# Side-chain replacements in a minibinder against a DUF6948 protein

The target was a DUF6948 domain-containing protein from Paracoccaceae.

Target sequence: MIDTTEYKAAPGLTDDLIGRHVIIRSNYAGVHAGTLTAVGPGGKVRLSASRRLWYWWAAQGHTLTGVALHGLKADKSKIAGALDDIVILDACEIIPTTAQAQASIEEAPTYEP

Starting binder sequence: HELAVELSPENPASQEILDILHDADPKDVEVEVVGPGPPNDNYDVMVLELVEEDGEEKVRVTMIARNGKVILTVKPGTEASEKLLKILLENQ

The two are predicted to dock like this:
Amino acid sequence: MIDTTEYKAAPGLTDDLIGRHVIIRSNYAGVHAGTLTAVGPGGKVRLSASRRLWYWWAAQGHTLTGVALHGLKADKSKIAGALDDIVILDACEIIPTTAQAQASIEEAPTYEP
Amino acid sequence: HELAVELSPENPASQEILDILHDADPKDVEVEVVGPGPPNDNYDVMVLELVEEDGEEKVRVTMIARNGKVILTVKPGTEASEKLLKILLENQ
């Protein structure tokens, strides 16, 4: 009889990111930030309390990882209102945020297109 | 005269343009996002150009990617506009 505890999958690449605030880069869906609730095959990710970053300036530098580290220039960025839930089908990056960056993104004024 | 230059993201001039826009007063820059709009760190080409709109010459920066673009039109007479125009002329 096979011991199923020895067949538990090795920790997945993203297992320790579940429940954390992240930024998602998608080539088709743009940039989103929210709480990572699930990761599926082929770059599928699920976010709760997600906000789309339609247009962003990092607080320092010009990179999305800079946003994840330092937050936004909120007065120059266009951040959509929060959605309770979203699935993005083609994530190419899952970038966990610092507490500072999370606060910056969550506190940004709502852009209504 | 309409002038334009296409710059790769790796060109130091592209980084200088981003620095200028990063520091610019938001009321001096009109922003249009087309499609998903490329992030500042993931665009294919940057176009810096002088355009004529409504009888005024304005400096415009367009970041272009496969599925979209971001268009930044800078108010004439501002510090940002003057710096960007200098870069445009230096890269002819």

All structures and binding outcomes here are computed predictions, with no experimental measurements behind them.

## The first helix and the loops

Against the running best, at this point the starting design, D23Y/A24G was predicted to give a poorer binder. Binder D23, in the first helix, had grazed target K76, and the tyrosine only brushed target K73 and K76. The adjoining loop position 24 kept its backbone hydrogen bond to target K76 as glycine, and binder H22 gained contacts with target G61 and H62. These contacts did not explain the decline.

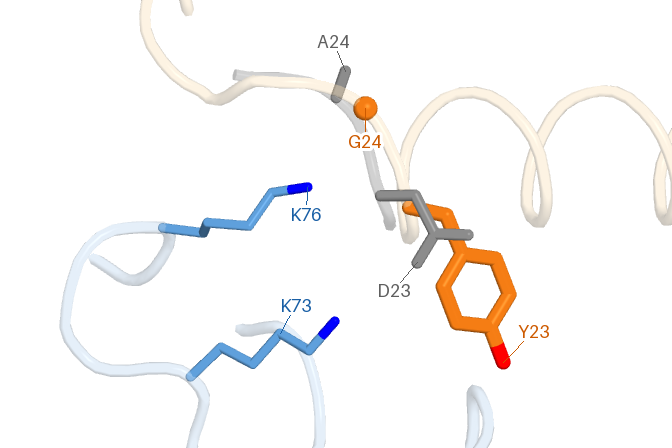
D23Y/A24G beside target K73 and K76, with old side chains in gray, new ones in orange and target residues in blue. Here and below, any dashes link polar atoms that lie close in one sampled model; the description keeps to bonds found in a majority of the models.

The complex with the binder bearing R66F was likely tighter than with the running best. The loop arginine had made no lasting contact, whereas the phenylalanine rested against target N27. Binder V33 also met target Y55 and the backbone of binder P36 hydrogen-bonded to target R52, while binder P39 left target W56. Either the new packing or the removal of a positive charge near an arginine-bearing surface may have helped. R66F was carried forward.

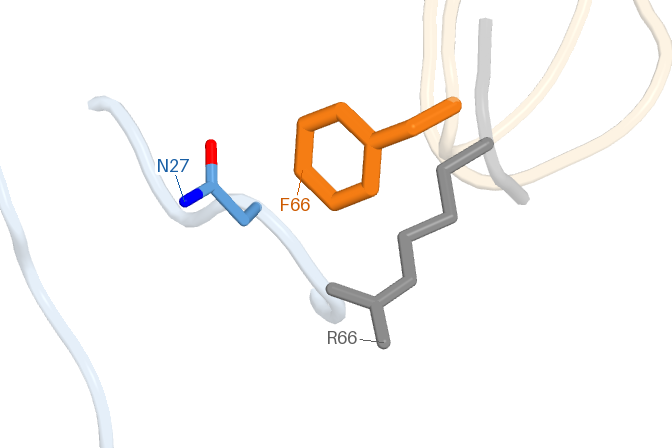
R66F on the binder, shown with target N27.

D19E made for an essentially unchanged binder in the predictions. Binder D19, in the first helix, had hydrogen-bonded to target H62. The longer glutamate lay against that histidine instead, and binder P39 returned to target W56. The exchange appeared to be roughly even, and D19 stayed.

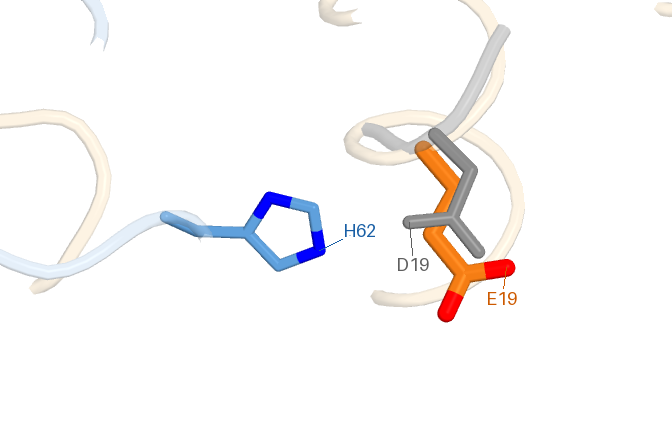
D19E on the binder, shown with target H62.

The H22Y/F66M variant, modelled in complex with the target, was seemingly a weaker binder. Tyrosine kept the helix histidine's packing against target W57, H62 and K73, and hydrogen-bonded to the target backbone at A59 as well as A58. Methionine lost the contact with target N27, and the contacts that binder V33 and P36 had gained with R66F disappeared. Neither replacement could be blamed alone, and both were dropped.

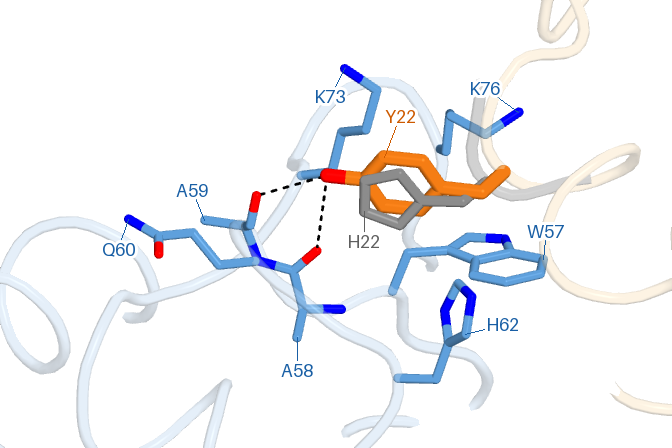
H22Y among target W57, A58, A59, H62 and K73.

With L18Y/G37A on the binder, predicted binding was down relative to the running best. In the helix, Y18 still lay against target W57 and H62 and added a hydrogen bond to the latter's backbone. Binder H22, however, traded its packing against target H62 for a bond to the backbone of target G61. In the loop, A37 lost glycine's faint contact with target R52 and W54. Crowding in the helix or a restricted loop backbone could have been responsible.

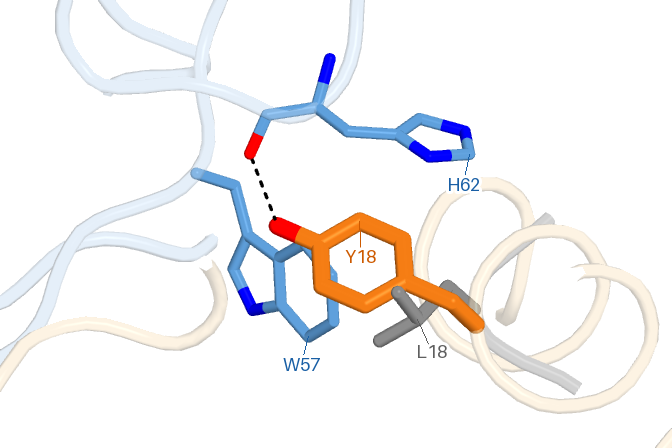
L18Y next to target W57 and H62.

## Around target Y55, W56 and R25

The predicted affinity of the A24E/P38I variant was about the same as that of the running best. Binder position 24 again kept its bond to target K76, as suits an interaction made through the backbone. Loop residue P38 had lain against target W54, Y55 and W56, while isoleucine found no stable contact. Binder P39 moved onto target W56 as binder D41 left it, perhaps making up some of the loss. Neither replacement was kept.

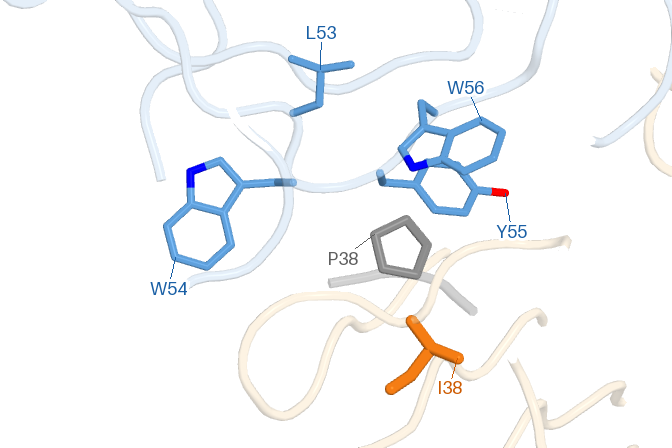
P38I alongside target L53, W54, Y55 and W56.

Against the running best, D41M was predicted to leave binding about unchanged. The loop aspartate had formed a salt bridge with target R25, hydrogen-bonded to the backbone of target L64 and nestled against target W56 and T63. Methionine gave up the polar interactions but fitted against target W56, H62 and T63. Packing by the longer, nonpolar side chain apparently compensated, and D41 remained.

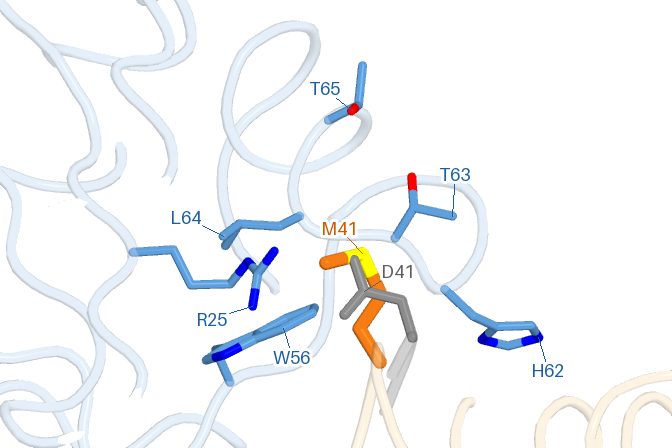
D41M with target R25, W56, H62, T63 and L64.

The complex formed with the P26A/L72Q variant was likely tighter than with the running best. In the loop after the helix, alanine only skimmed target D75 and K76, where proline had pressed against K76. On the fifth strand, glutamine preserved leucine's packing against target Y55 and added a hydrogen bond to it. Binder P39 also displaced binder D41 at target W56. An amide suits a tyrosine, which offers both a ring and a hydroxyl, although the two replacements were not separated here. Both were carried forward.

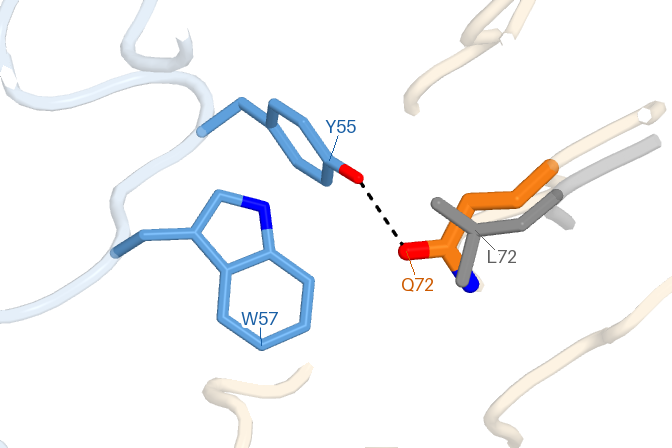
L72Q beside target Y55 and W57.

Against the target, N40Q made for a binder of much the same computed strength. Like the loop asparagine, glutamine hydrogen-bonded to the backbone of target W56 and lay against target W56 and W57. Binder D41 regained its contact with target W56. The site seemed to accept either length of amide, and N40 was retained.

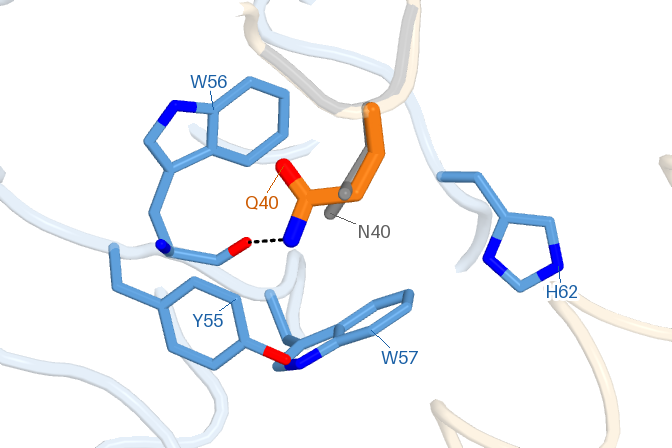
N40Q with target Y55, W56, W57 and H62.

Modelled with the target, the P36L variant was seemingly a far weaker binder. The loop proline had sat against target Y28, but the leucine variant could not be placed reliably on the target, so its contacts were unknown. Because proline restricts the backbone and leucine does so much less, P36 may have held this loop in a shape that fitted the site. The proline stayed.

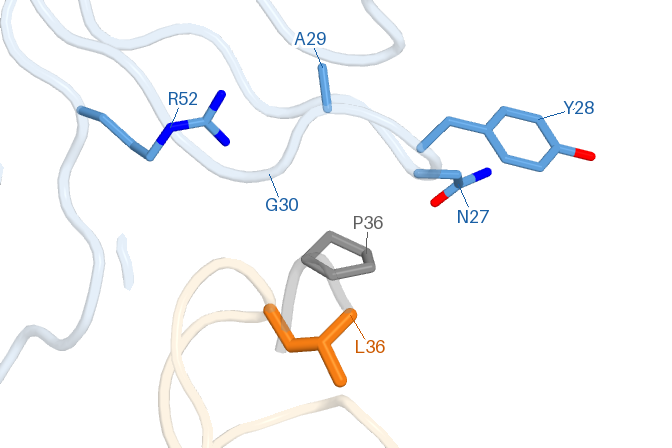
P36L with target N27, Y28, A29, G30 and R52.

With N42D on the binder, predicted binding was flat relative to the running best. The loop asparagine had made only glancing contact with target R25 and N27. Aspartate formed a salt bridge with target R25, and the backbone of binder H22 bonded to target K76. The cost of stripping water from the charges may have cancelled their attraction, and the replacement was not kept.

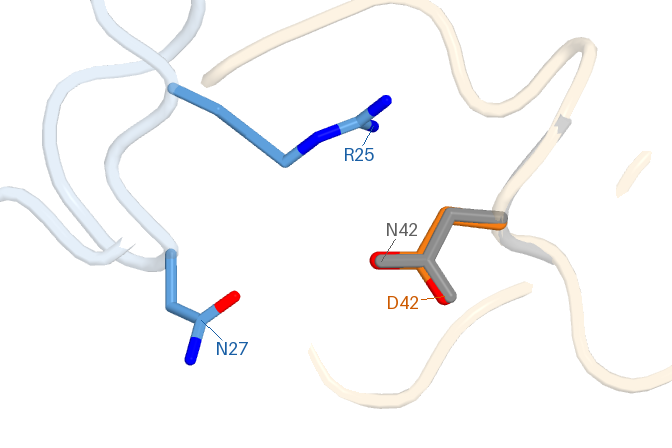
N42D near target R25 and N27.

## The strands and their neighbouring loops

The Q72Y variant's predicted affinity was lower than that of the running best. Tyrosine spread across target Y55 and W57 but lost glutamine's hydrogen bond to Y55, and binder V31 lost contact with target K78. Together with the earlier leucine, this suggested that the strand position benefited more from a well-placed polar group than from extra packing surface. Q72 stayed.

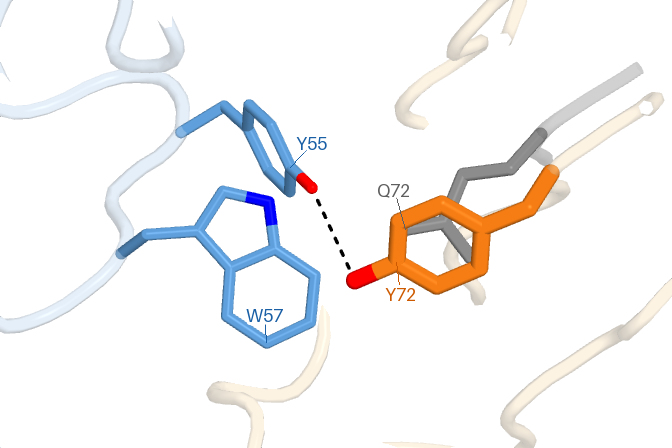
Q72Y beside target Y55 and W57.

Against the running best, A26Q/P39R was predicted to give a much poorer binder. Binder A26 had lightly touched target D75 and K76, and binder P39 had rested on target W56. With both loop positions replaced, no dependable arrangement of the complex emerged. An arginine near target R25 could have been repelled, but there were no contacts to confirm this or to clear the glutamine. Both were discarded.

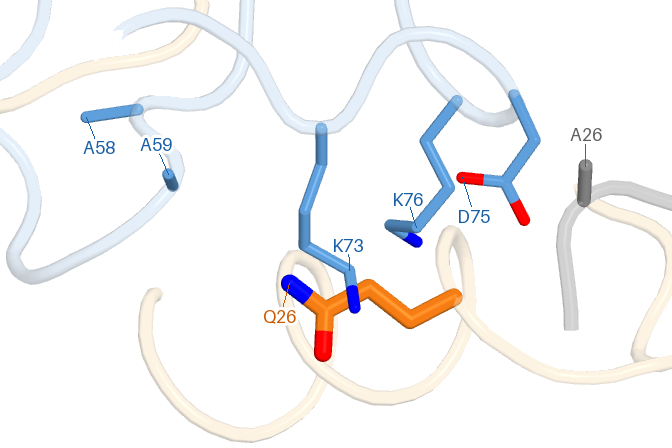
A26Q, with the variant laid onto the earlier design's pose, near target A58, A59, K73, D75 and K76.

The complex with the binder bearing F66D was likely little different from that with the running best. The loop phenylalanine had by now lain against target N27 and Y28, whereas aspartate made no persistent contact. Since the ring could be lost at so little cost, the earlier gain from R66F may have owed more to removing arginine than to adding aromatic packing. F66 was retained.

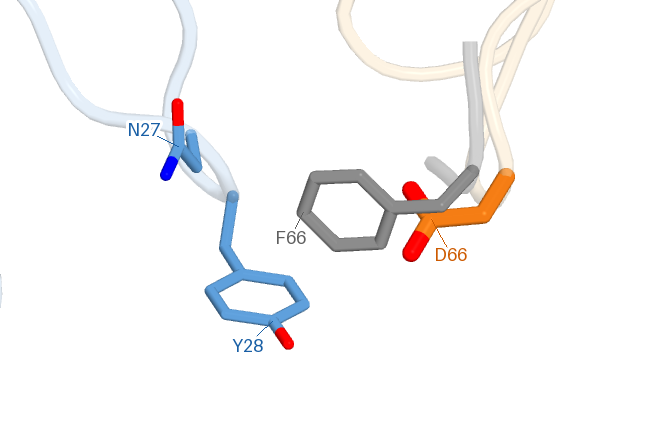
F66D with target N27 and Y28.

V33H/P39G made for a better binder in the predictions. On the second strand, valine had only brushed target W54 and Y55, while histidine lay against W54 and hydrogen-bonded to its backbone. In the loop, glycine exchanged proline's packing against target W56 for slight contact with target R25 and W56.

Nearby, binder V31 reached target W54, binder D41 returned to target W56, and binder N42 hydrogen-bonded to target R25. The polar ring, a more adaptable loop or both could have produced the gain. The pair was carried forward.

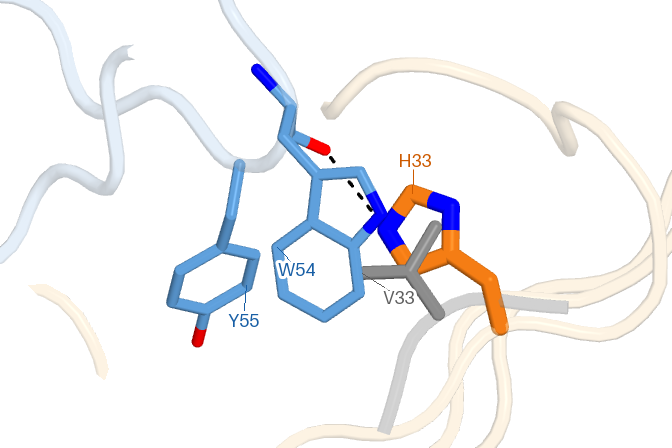
V33H next to target W54 and Y55.

## The loop facing target R25

The modelled D41G variant was seemingly a far weaker binder than the running best. Glycine lost the salt bridge to target R25, the packing against target W56 and T63 and the bond to target L64, making only a backbone-to-backbone hydrogen bond with target H62. Binder N40 and N42 lost contacts too. Because methionine had been tolerated earlier, the likely need was for a side chain that filled the site and steadied the loop, whether charged or not. D41 stayed.

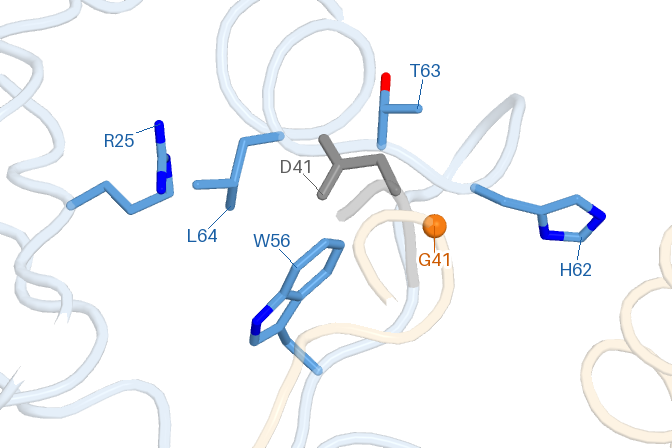
D41G among target R25, W56, H62, T63 and L64.

With N42D/M63I on the binder, computed binding was level with the running best. Aspartate turned the hydrogen bond to target R25 into a salt bridge with added packing, while binder N40 lost its packing against target W56. Binder position 63, on the fourth strand, had no regular target contact as either residue. Once again a charge at position 42 brought no evident benefit, and neither replacement was kept.

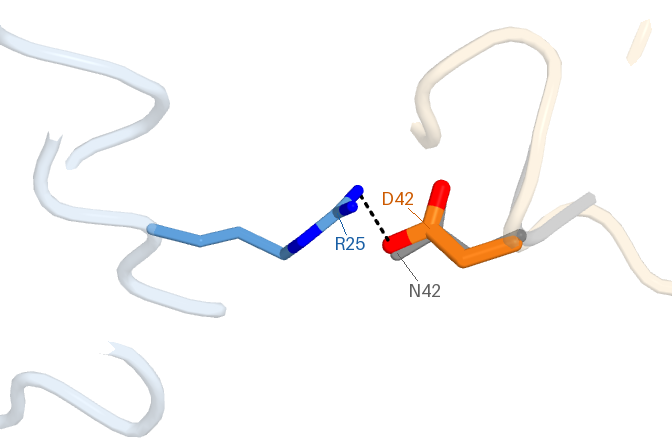
N42D on the binder, shown with target R25.

## The interface as a whole

The overall best design carried P26A/V33H/P39G/R66F/L72Q. It was predicted to bind far better than the starting design, and its interface was modelled with confidence.

Final binder sequence: HELAVELSPENPASQEILDILHDADAKDVEVEHVGPGPGNDNYDVMVLELVEEDGEEKVRVTMIAFNGKVIQTVKPGTEASEKLLKILLENQ

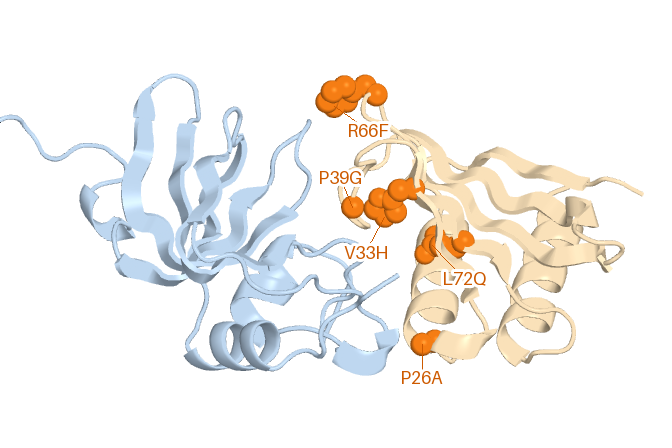
The whole final complex, with the target in pale blue, the binder in pale orange and side chains that differ from the start as orange spheres.

The predictions favored a binder that covered the target's aromatic stretch from W54 to W57, mixing packing with hydrogen bonds. In the binder's first helix, L18, L21 and H22 covered target W57, while polar Q15 and D19 bonded to target H62. On the binder's strands, V31 and V70 supplied compact nonpolar contacts with target Y55. Side chains able both to pack and to hydrogen-bond appeared to suit binder positions 33 and 72, though H33 and Q72 each arrived with a second replacement.

In the binder's loops, the predictions favored proline at 36 against target Y28 and a space-filling aspartate or methionine at 41. They accepted either amide at 40 for bonding to the backbone of target W56, and phenylalanine or aspartate at 66. They disfavored leucine at 36, glycine at 41, arginine at 66 and tyrosine at 72. Arginine at 39 and tyrosines in the first helix were also suspect, but were seen only in paired replacements. An extra salt bridge from binder position 42 to target R25 offered no predicted gain.